# Remodelling a minibinder for a Bdellovibrionales esterase

The target is a putative serine esterase from Bdellovibrionales, possibly one domain of it.

Target sequence: MRQLGKLHCQEINHNDDAPWVIFFHGYGADANDLFSLGEIIPTKKTYNWLFPNGNLEVPIGPAWTGRAWWTIDMMEIQRAQERGEHRDFSNDTPKGMSKAYDLAMEMIRQMKVPWNKIVLGGFSQGAMLATEIYLRAPETPKGLVIMSGTLVHQDEWKQYVPNRAGQRFYQSHGINDAVLGYKQAQKLETLLTQNGMKGSLQGFRGGHEIPMPVITQIGEYLNTIP

Starting minibinder: MPADIRFVFATVTIDRDGDDYSFEVRDSAGEEIPGIDFDYDPDTGTLELRNKGDDDDPIPRIPPKKGVREPFEESEDPNRLVFFVFLPVVDD

Modelled complex:
């Protein structure tokens, strides 16, 4: 792995002058989980890919661990699911998210790539982190890819979205997602579009996952953004 | 890469009865994901999950955390392990 600041990263580097896609993995996964997307997302333009490894080690079961950006109360999510509900994170300021943000920003600074050549994206928790970075970046990034994310920091995000008016994003979410609710994905879509961003939520029949149509659609998105 | 791949957040349950192991893989809605083979290495505690027919590419490969020799001994039920994983799935 390449080290950028304190983060260890997997990468696919085709051409030093090409733009970069950074994909942040989900809770309990690691830098390898989304790596295959850099090989299979069909793009006509050349992109390099970076897959940072989460700064925390978290349990995924009694004997195994994965990586994460901040800790999640998995029992809270399970209890909501048992009631036929989804935990609404829109008012949350996740403990540890600020640290993950700072580590990712230092990683990006050390990449020495201009923001307009950086696409931010991720899955689940990683999508939340990617969105935070995209909205708060000091210059407008090339793009945003949200895979099964949700709205957090809504008061803060509301302040930043107008600075991205006219910019295009990609967003996907499973209609039957039991981990992060589709309604909360719609809430995120509304916040982005009502404050001037261009895009729409691509719902699919499925759960907390990245199906092949999403992989194809991300490629189309990456081919069309300036 | 396979044409019909998807990446799924899943829960894995492994049951042990003596030397016999059984497992099931379920998506976030509790639906069974078919077509996954399981290989558990008792010498290292490493799990390999692979799509059936893909003998050379175990995804994911999950070593136990440092210091763990027997994953089942870490569980409250010594004959059952439950964990979650993000895994590639190849559909027919």
């Amino acid at each position: 792995m390449r080290q950028l600041g304190k983060l260890h990263c997997q990468e696919i580097n085709h051409n030093d002058d090409a733009p970069w896609v950074i994909f942040f993995h989900g809770y309990g996964a690691d830098a390898n989980d989304l790596f295959s997307l850099g090989e299979i997302i069909p793009t006509k333009k050349t992109y390099n890919w970076l897959f940072p490894n989460g700064n925390l080690e978290v349990p995924i079961g009694p004997a195994w661990t994965g990586r994460a950006w901040w800790t999640i109360d998995m029992m809270e999510i399970q209890r909501a699911q048992e009631r036929g509900e989804h935990r609404d994170f829109s008012n949350d300021t996740p403990k540890g998210m600020s640290k993950a943000y700072d580590l990712a920003m230092e990683m990006i600074r050390q990449m020495k790539v201009p923001w307009n050549k950086i696409v931010l994206g991720g899955f689940s928790q990683g999508a939340m982190l990617a969105t935070e970075i995209y909205l708060r970046a000091p210059e407008t990034p090339k793009g945003l890819v949200i895979m099964s994310g949700t709205l957090v920091h809504q008061d803060e995000w509301k302040q930043y979205v107008p600075n991205r008016a006219g910019q295009r994003f990609y967003q996907s979410h499973g209609i039957n997602d039991a981990v992060l609710g589709y309604k909360q994905a719609q809430k995120l879509e509304t916040l982005l579009t009502q404050n001037g961003m261009k895009g729409s939520l691509q719902g699919f029949r499925g759960g907390h996952e990245i199906p092949m149509p999403v992989i194809t659609q991300i490629g189309e998105y990456l081919n069309t953004i300036p | 890469m396979p044409a019909d791949i998807r990446f799924v957040f899943a829960t894995v349950t492994i049951d042990r009865d003596g030397d016999d192991y059984s497992f099931e893989v379920r998506d976030s809605a509790g639906e069974e994901i078919p077509g996954i083979d399981f290989d558990y290495d008792p010498d290292t505690g490493t799990l390999e999950l692979r799509n059936k027919g893909d003998d050379d590419d175990p995804i994911p490969r999950i070593p136990p955390k440092k210091g763990v020799r027997e994953p089942f001994e870490e569980s409250e039920d010594p004959n059952r392990l439950v964990f979650f994983v993000f895994l590639p799935v190849v559909d027919d």

All structures and binding effects described here come from computational prediction, not from laboratory experiments.

## Step 1: S75A and F84L

Together, S75A and F84L are predicted to destabilize the complex severely. The binder's Phe84 rests against target Tyr27 and Ile60, whereas leucine keeps only the backbone hydrogen bond to Ile60. Binder Phe9 also loses its hold on target Val179 and His208. Ala75 moves closer to target Pro62, but that seems poor compensation for the ring. The starting sequence remains the working design.

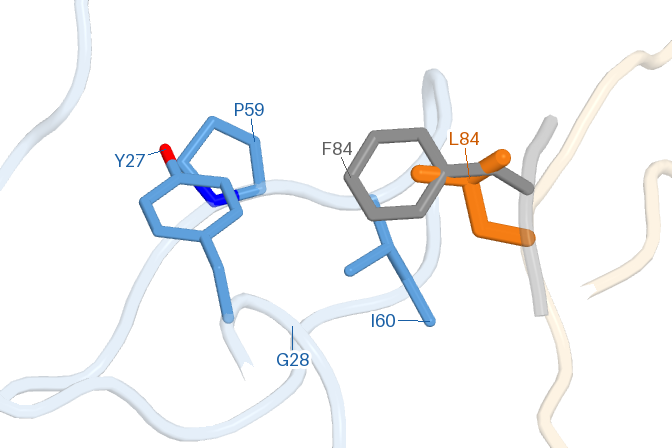
F84L near target Tyr27 and Ile60, with the old side chain gray, the new one orange and target residues blue. In every panel, a dashed line is a polar contact in that particular model; the discussion ignores those that don't recur across predictions.

## Step 2: I5K and F7Q

The pairing of I5K and F7Q is predicted to be highly damaging, and it is dropped. The variant cannot be placed reliably on the target. Both positions lie in the binder's first strand, where Ile5 grazes target Ile40 and Phe7 nestles among Ser36, Leu37, Ile40 and Ile215. Polar side chains probably suit this largely greasy surface poorly.

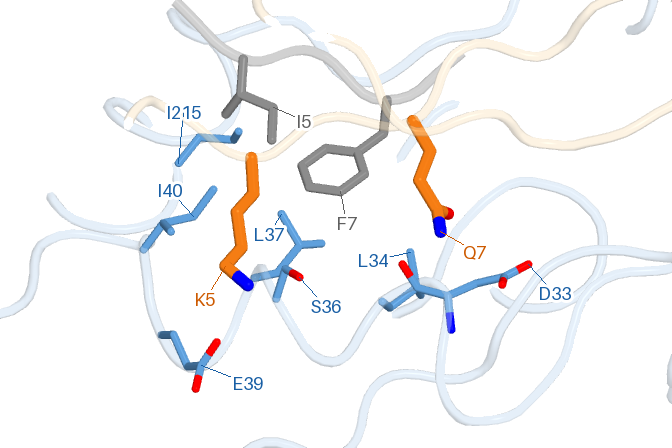
F7Q and I5K, overlaid on the earlier pose, near target Leu37, Ile40 and Ile215.

## Step 3: E31R and L81I

E31R with L81I is predicted to stabilize the complex, giving a new working design. Arg31 only brushes target Asn176 and Gly207, while Ile81 meets target Pro62 and Trp64 as leucine did. The new contacts arise elsewhere: binder Gly45 hydrogen-bonds to target Trp64, and binder Phe83 reaches target Ile60. This target loop may be seated more snugly, though neither substitution can be credited alone.

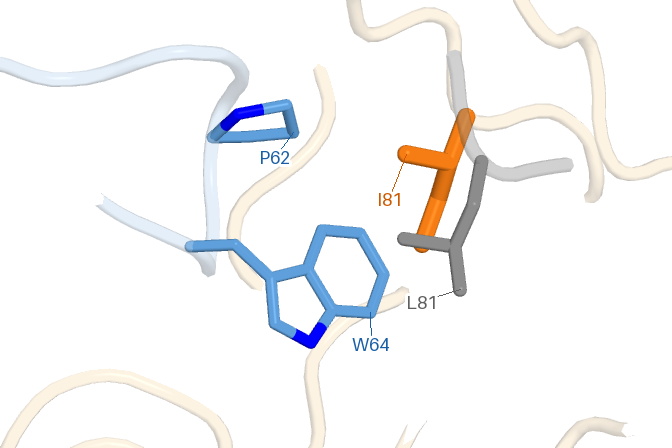
L81I beside target Pro62 and Trp64.

## Step 4: V8N and F84V

A large destabilization is predicted for V8N plus F84V, so neither is kept. No dependable binding mode emerges. In the working design, Val8 leans on target Glu209, and Phe84 spans target Tyr27, Ile60 and Met74. Valine is probably too short to bridge those three, and asparagine may also weaken the first strand.

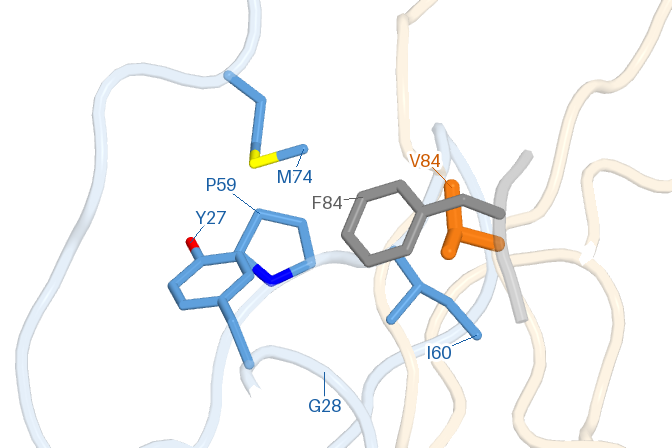
F84V, overlaid on the earlier pose, near target Tyr27, Ile60 and Met74.

## Step 5: E74M and I81Y

E74M and I81Y are predicted to do serious damage, leaving the working design as it is. Binder Glu74 and Ile81 both touch target Pro62, with Ile81 also meeting Trp64. Tyrosine may be too bulky for that space, but the variant's placement is too uncertain to show a clash or to clear the methionine.

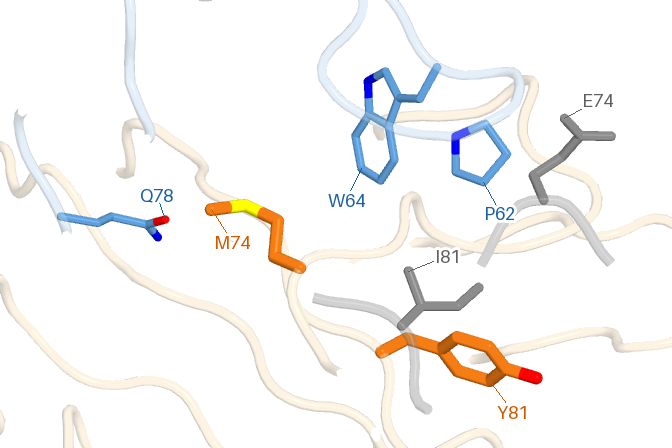
I81Y and E74M near target Pro62, Trp64 and Gln78.

## Step 6: F7A and F9L

Combining F7A with F9L is predicted to destabilize the complex greatly, and the pair is discarded. The resulting pose is unreliable. Binder Phe7 ordinarily fills a hollow lined by target Leu37, Ile40, Ile210 and Ile215, while Phe9 covers Val179 and His208. Alanine would leave most of that hollow empty, a more drastic change than leucine makes at position 9.

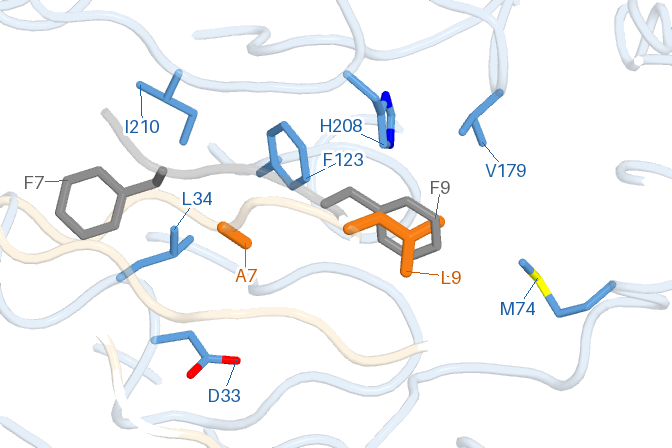
F7A and F9L, overlaid on the earlier pose, near target Leu34, Val179, His208 and Ile210.

## Step 7: A29L, I62L and K65R

The trio A29L, I62L and K65R is predicted to be advantageous and is carried forward. Leu29 settles against target Asn176, Gly206 and Gly207, where alanine had little reach. Leu62 retains target Trp64 and adds Ile60, and Arg65 gains a hydrogen bond to the backbone of target Pro62. These additions plausibly outweigh two lost contacts, binder Val8 with target Glu209 and binder Phe84 with target Met74.

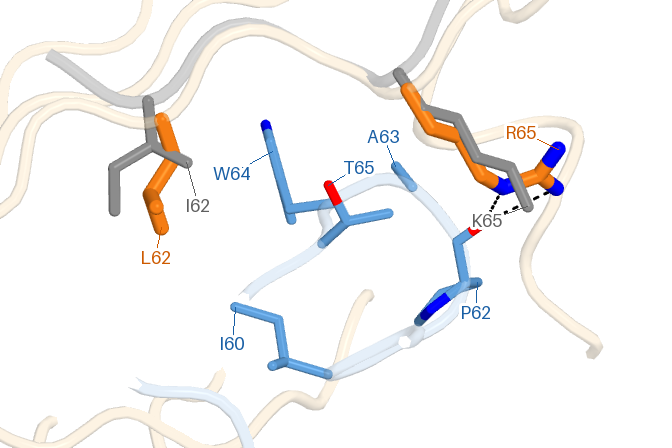
K65R and I62L along the target stretch from Ile60 to Thr65.

## Step 8: F9L and V68I

F9L alongside V68I is predicted to destabilize the complex, and the working design stands. Leu9 preserves both the packing and the backbone hydrogen bond with target His208, but falls short of Val179. Ile68 makes firmer contact with target Ala63 than valine did. The Val179 loss could matter, although this pair cannot establish which substitution is responsible.

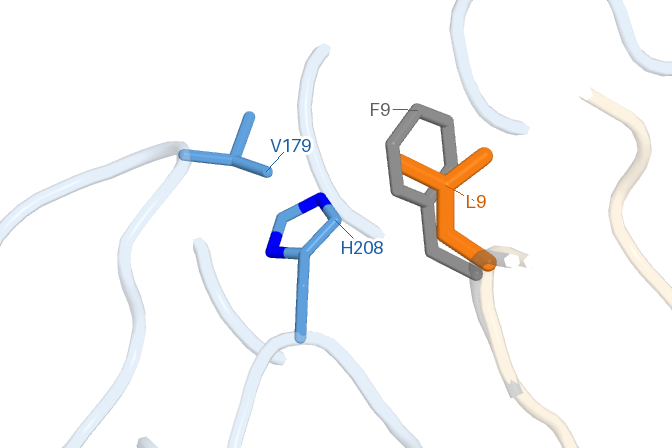
F9L beside target Val179 and His208.

## Step 9: R65I and P71Y

For R65I with P71Y, the prediction is severe damage, so both are set aside. Ile65 touches target Trp64 but gives up arginine's hydrogen bonds to Pro62 and Ala63. Tyr71 contacts target Pro62 instead of Ala63 and Trp64. Binder Ile14, Gly45 and Leu47 all lose Trp64 too, suggesting that the cradle around this tryptophan has been disrupted.

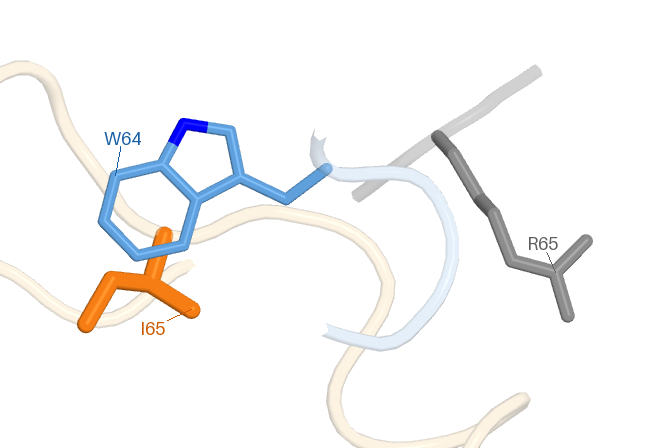
R65I near target Trp64, with the old binder overlaid on the new pose.

## Step 10: P63E and P88K

Introducing P63E and P88K is predicted to stabilize the complex, and both join the working design. Glu63 only skims target Trp64, like the proline before it. Lys88, in the sixth strand, hydrogen-bonds to target Ser36, where proline had no lasting contact. That bond may help, but binder Arg6 loses its salt bridge to target Glu209 and Leu62 its hydrogen bond to target Trp64, so the contacts explain the gain only partly.

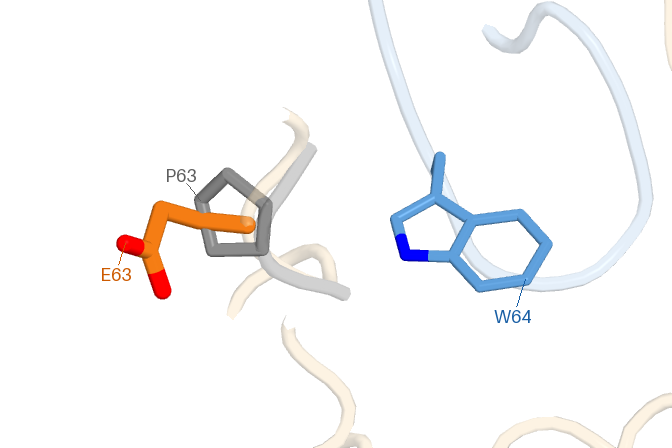
P63E next to target Trp64.

## Step 11: R6Q and I14L

R6Q and I14L are predicted to be very damaging and are not retained. The variant finds no trustworthy position on the target. Binder Arg6 is by now only lightly engaged with target Glu209, whereas Ile14 presses against target Trp64. Leucine's different branching might disturb the tryptophan's surroundings or the binder's own core.

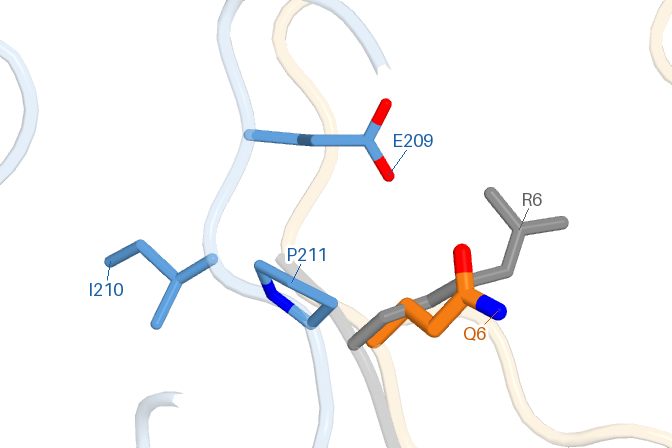
R6Q near target Glu209, Ile210 and Pro211.

## Step 12: R6Q and V82S

Paired with V82S, R6Q is predicted to destabilize the complex, so the working design is unchanged. Gln6 stays as peripheral as arginine, while Ser82 loses valine's faint contact with target Gly61 and Pro62. Nearby, binder Phe84 loses target Tyr27 and its backbone bond to Ile60, perhaps because serine supports the sixth strand less well. A pose survives here, hinting that I14L contributed to the larger setback in step 11.

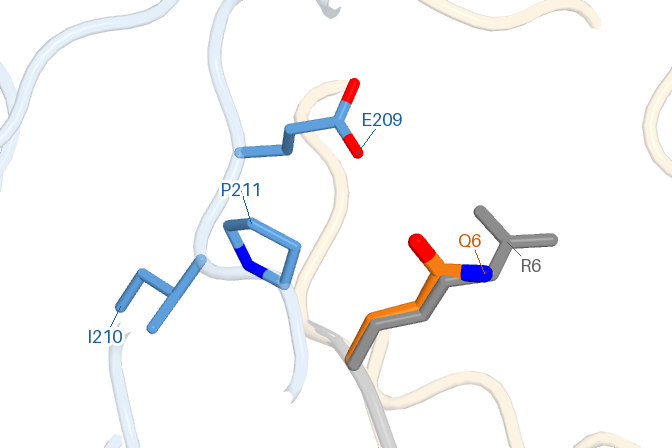
R6Q alongside target Glu209, Ile210 and Pro211.

## Step 13: D4N, F9L and P60K

D4N, F9L and P60K are predicted to be tolerated, with essentially no net change, and are not adopted. Asn4 remains marginal at target Met212, and Leu9 again keeps target His208 without Val179. Lys60 forms a new salt bridge with target Asp33, and binder Arg6 regains its own with target Glu209. These may offset the losses, which include binder Phe84's contact with target Tyr27 and backbone bond to Ile60. Leucine at position 9 thus appears acceptable in some company.

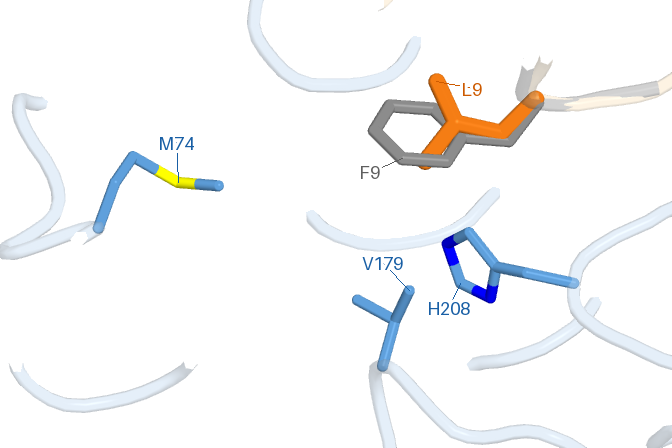
F9L near target Met74, Val179 and His208.

## Step 14: S28T, V68I and F84M

Destabilization is predicted for S28T, V68I and F84M, and none is kept. Thr28 maintains serine's hydrogen bond to the target His208 backbone and adds contact with Val179, while Ile68 again meets target Ala63. Met84, however, lies against target Met74 and Gln78, abandoning Tyr27 and Ile60. That shift is a plausible cause, though V68I has now appeared in two unfavorable variants.

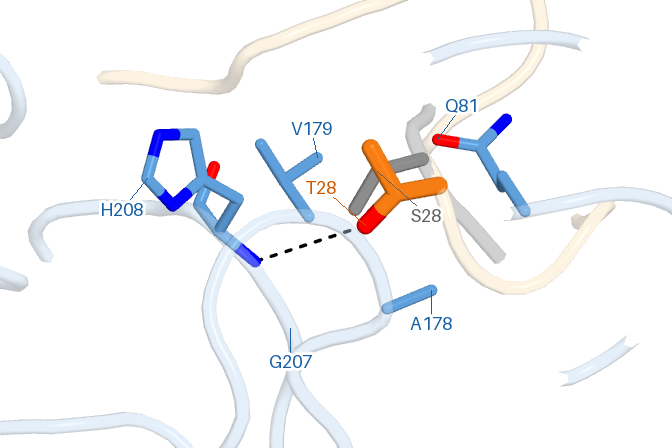
S28T near target Ala178, Val179 and His208.

## Step 15: F7V, S28I and K88H

F7V, S28I and K88H are predicted to destabilize the complex sharply and are left behind. The binder's placement becomes uncertain. Valine would underfill Phe7's hydrophobic hollow, isoleucine lacks the hydroxyl that Ser28 offers target His208, and histidine may not reach target Ser36 as Lys88 does. Any of these could contribute.

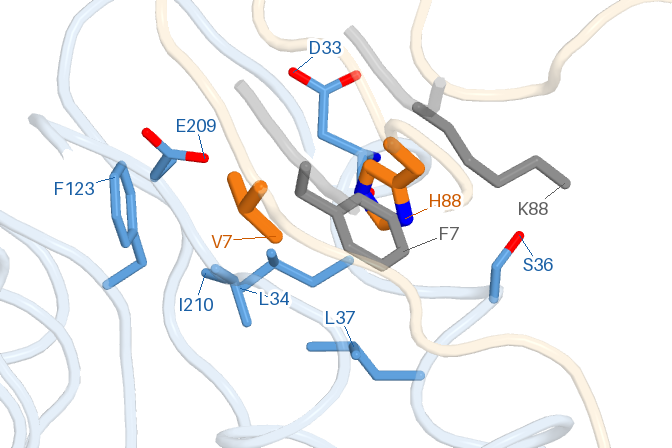
F7V and K88H, overlaid on the earlier pose, near target Ser36, Leu37 and Ile210.

## Step 16: I5V, P71V and F84I

Heavy damage is predicted for I5V, P71V and F84I, which are also rejected. With no credible pose, only the old contacts offer clues. Binder Ile5 rests on target Ile40, Pro71 on target Ala63 and Trp64, and Phe84 on target Tyr27 and Ile60. The side chains stay hydrophobic, suggesting that shape matters as well as greasiness.

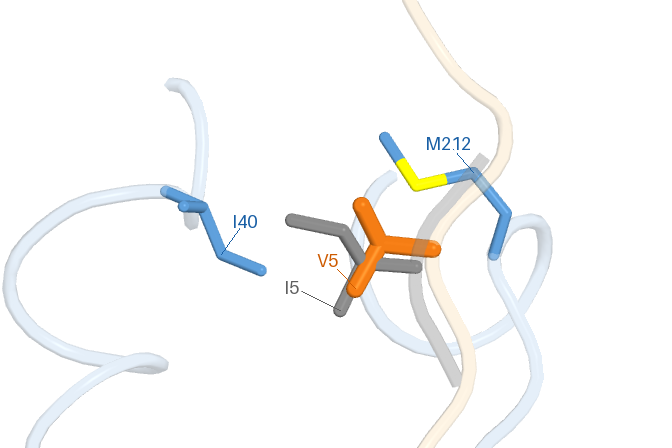
I5V near target Ile40 and Met212.

## What this target wants

The best design is the one from step 10, carrying A29L, E31R, I62L, P63E, K65R, L81I and P88K. Its modelled interface is confident, and it is predicted to form a much more stable complex than the starting design.

Final minibinder: MPADIRFVFATVTIDRDGDDYSFEVRDSLGREIPGIDFDYDPDTGTLELRNKGDDDDPIPRLEPRKGVREPFEESEDPNRIVFFVFLKVVDD

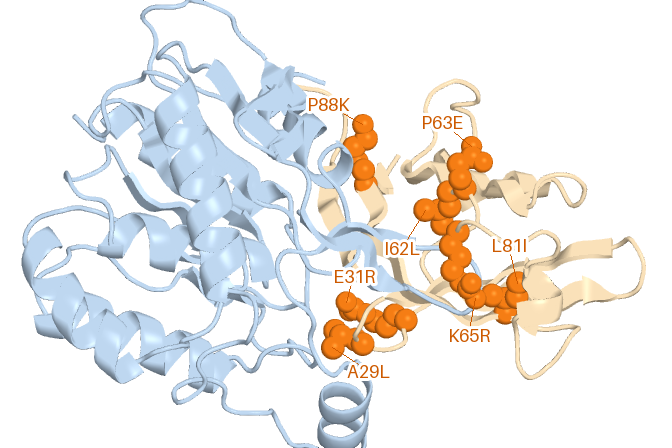
The final complex, with the target pale blue, the binder pale orange and side chains that differ from the start as orange spheres.

The predictions favor phenylalanine at binder position 7, among target Leu37, Ile40, Ile210 and Ile215, and at position 84, against target Tyr27 and Ile60. Every variant replacing either ring fares worse, although always with other substitutions present. Binder Phe9 is more negotiable, and Phe86, which contacts target Leu34, Phe123 and Ile210, is never varied. Backbone hydrogen bonds from binder positions 7, 9 and 84 tie these strands to the target.

Around target Trp64, the models favor a close hydrophobic cradle of binder Ile14, Leu47, Leu62, Pro71, Ile81 and Phe83, with Arg65 bonding to the neighboring target backbone. Elsewhere they favor binder Leu29 against target Gly206 and Gly207, and hydrogen bonds from binder Ser28 to target His208 and binder Lys88 to target Ser36.

They argue against small or polar residues at position 7, nonaromatic ones at 84, and bulky tyrosines at 71 or 81, where the fit around the tryptophan appears tight.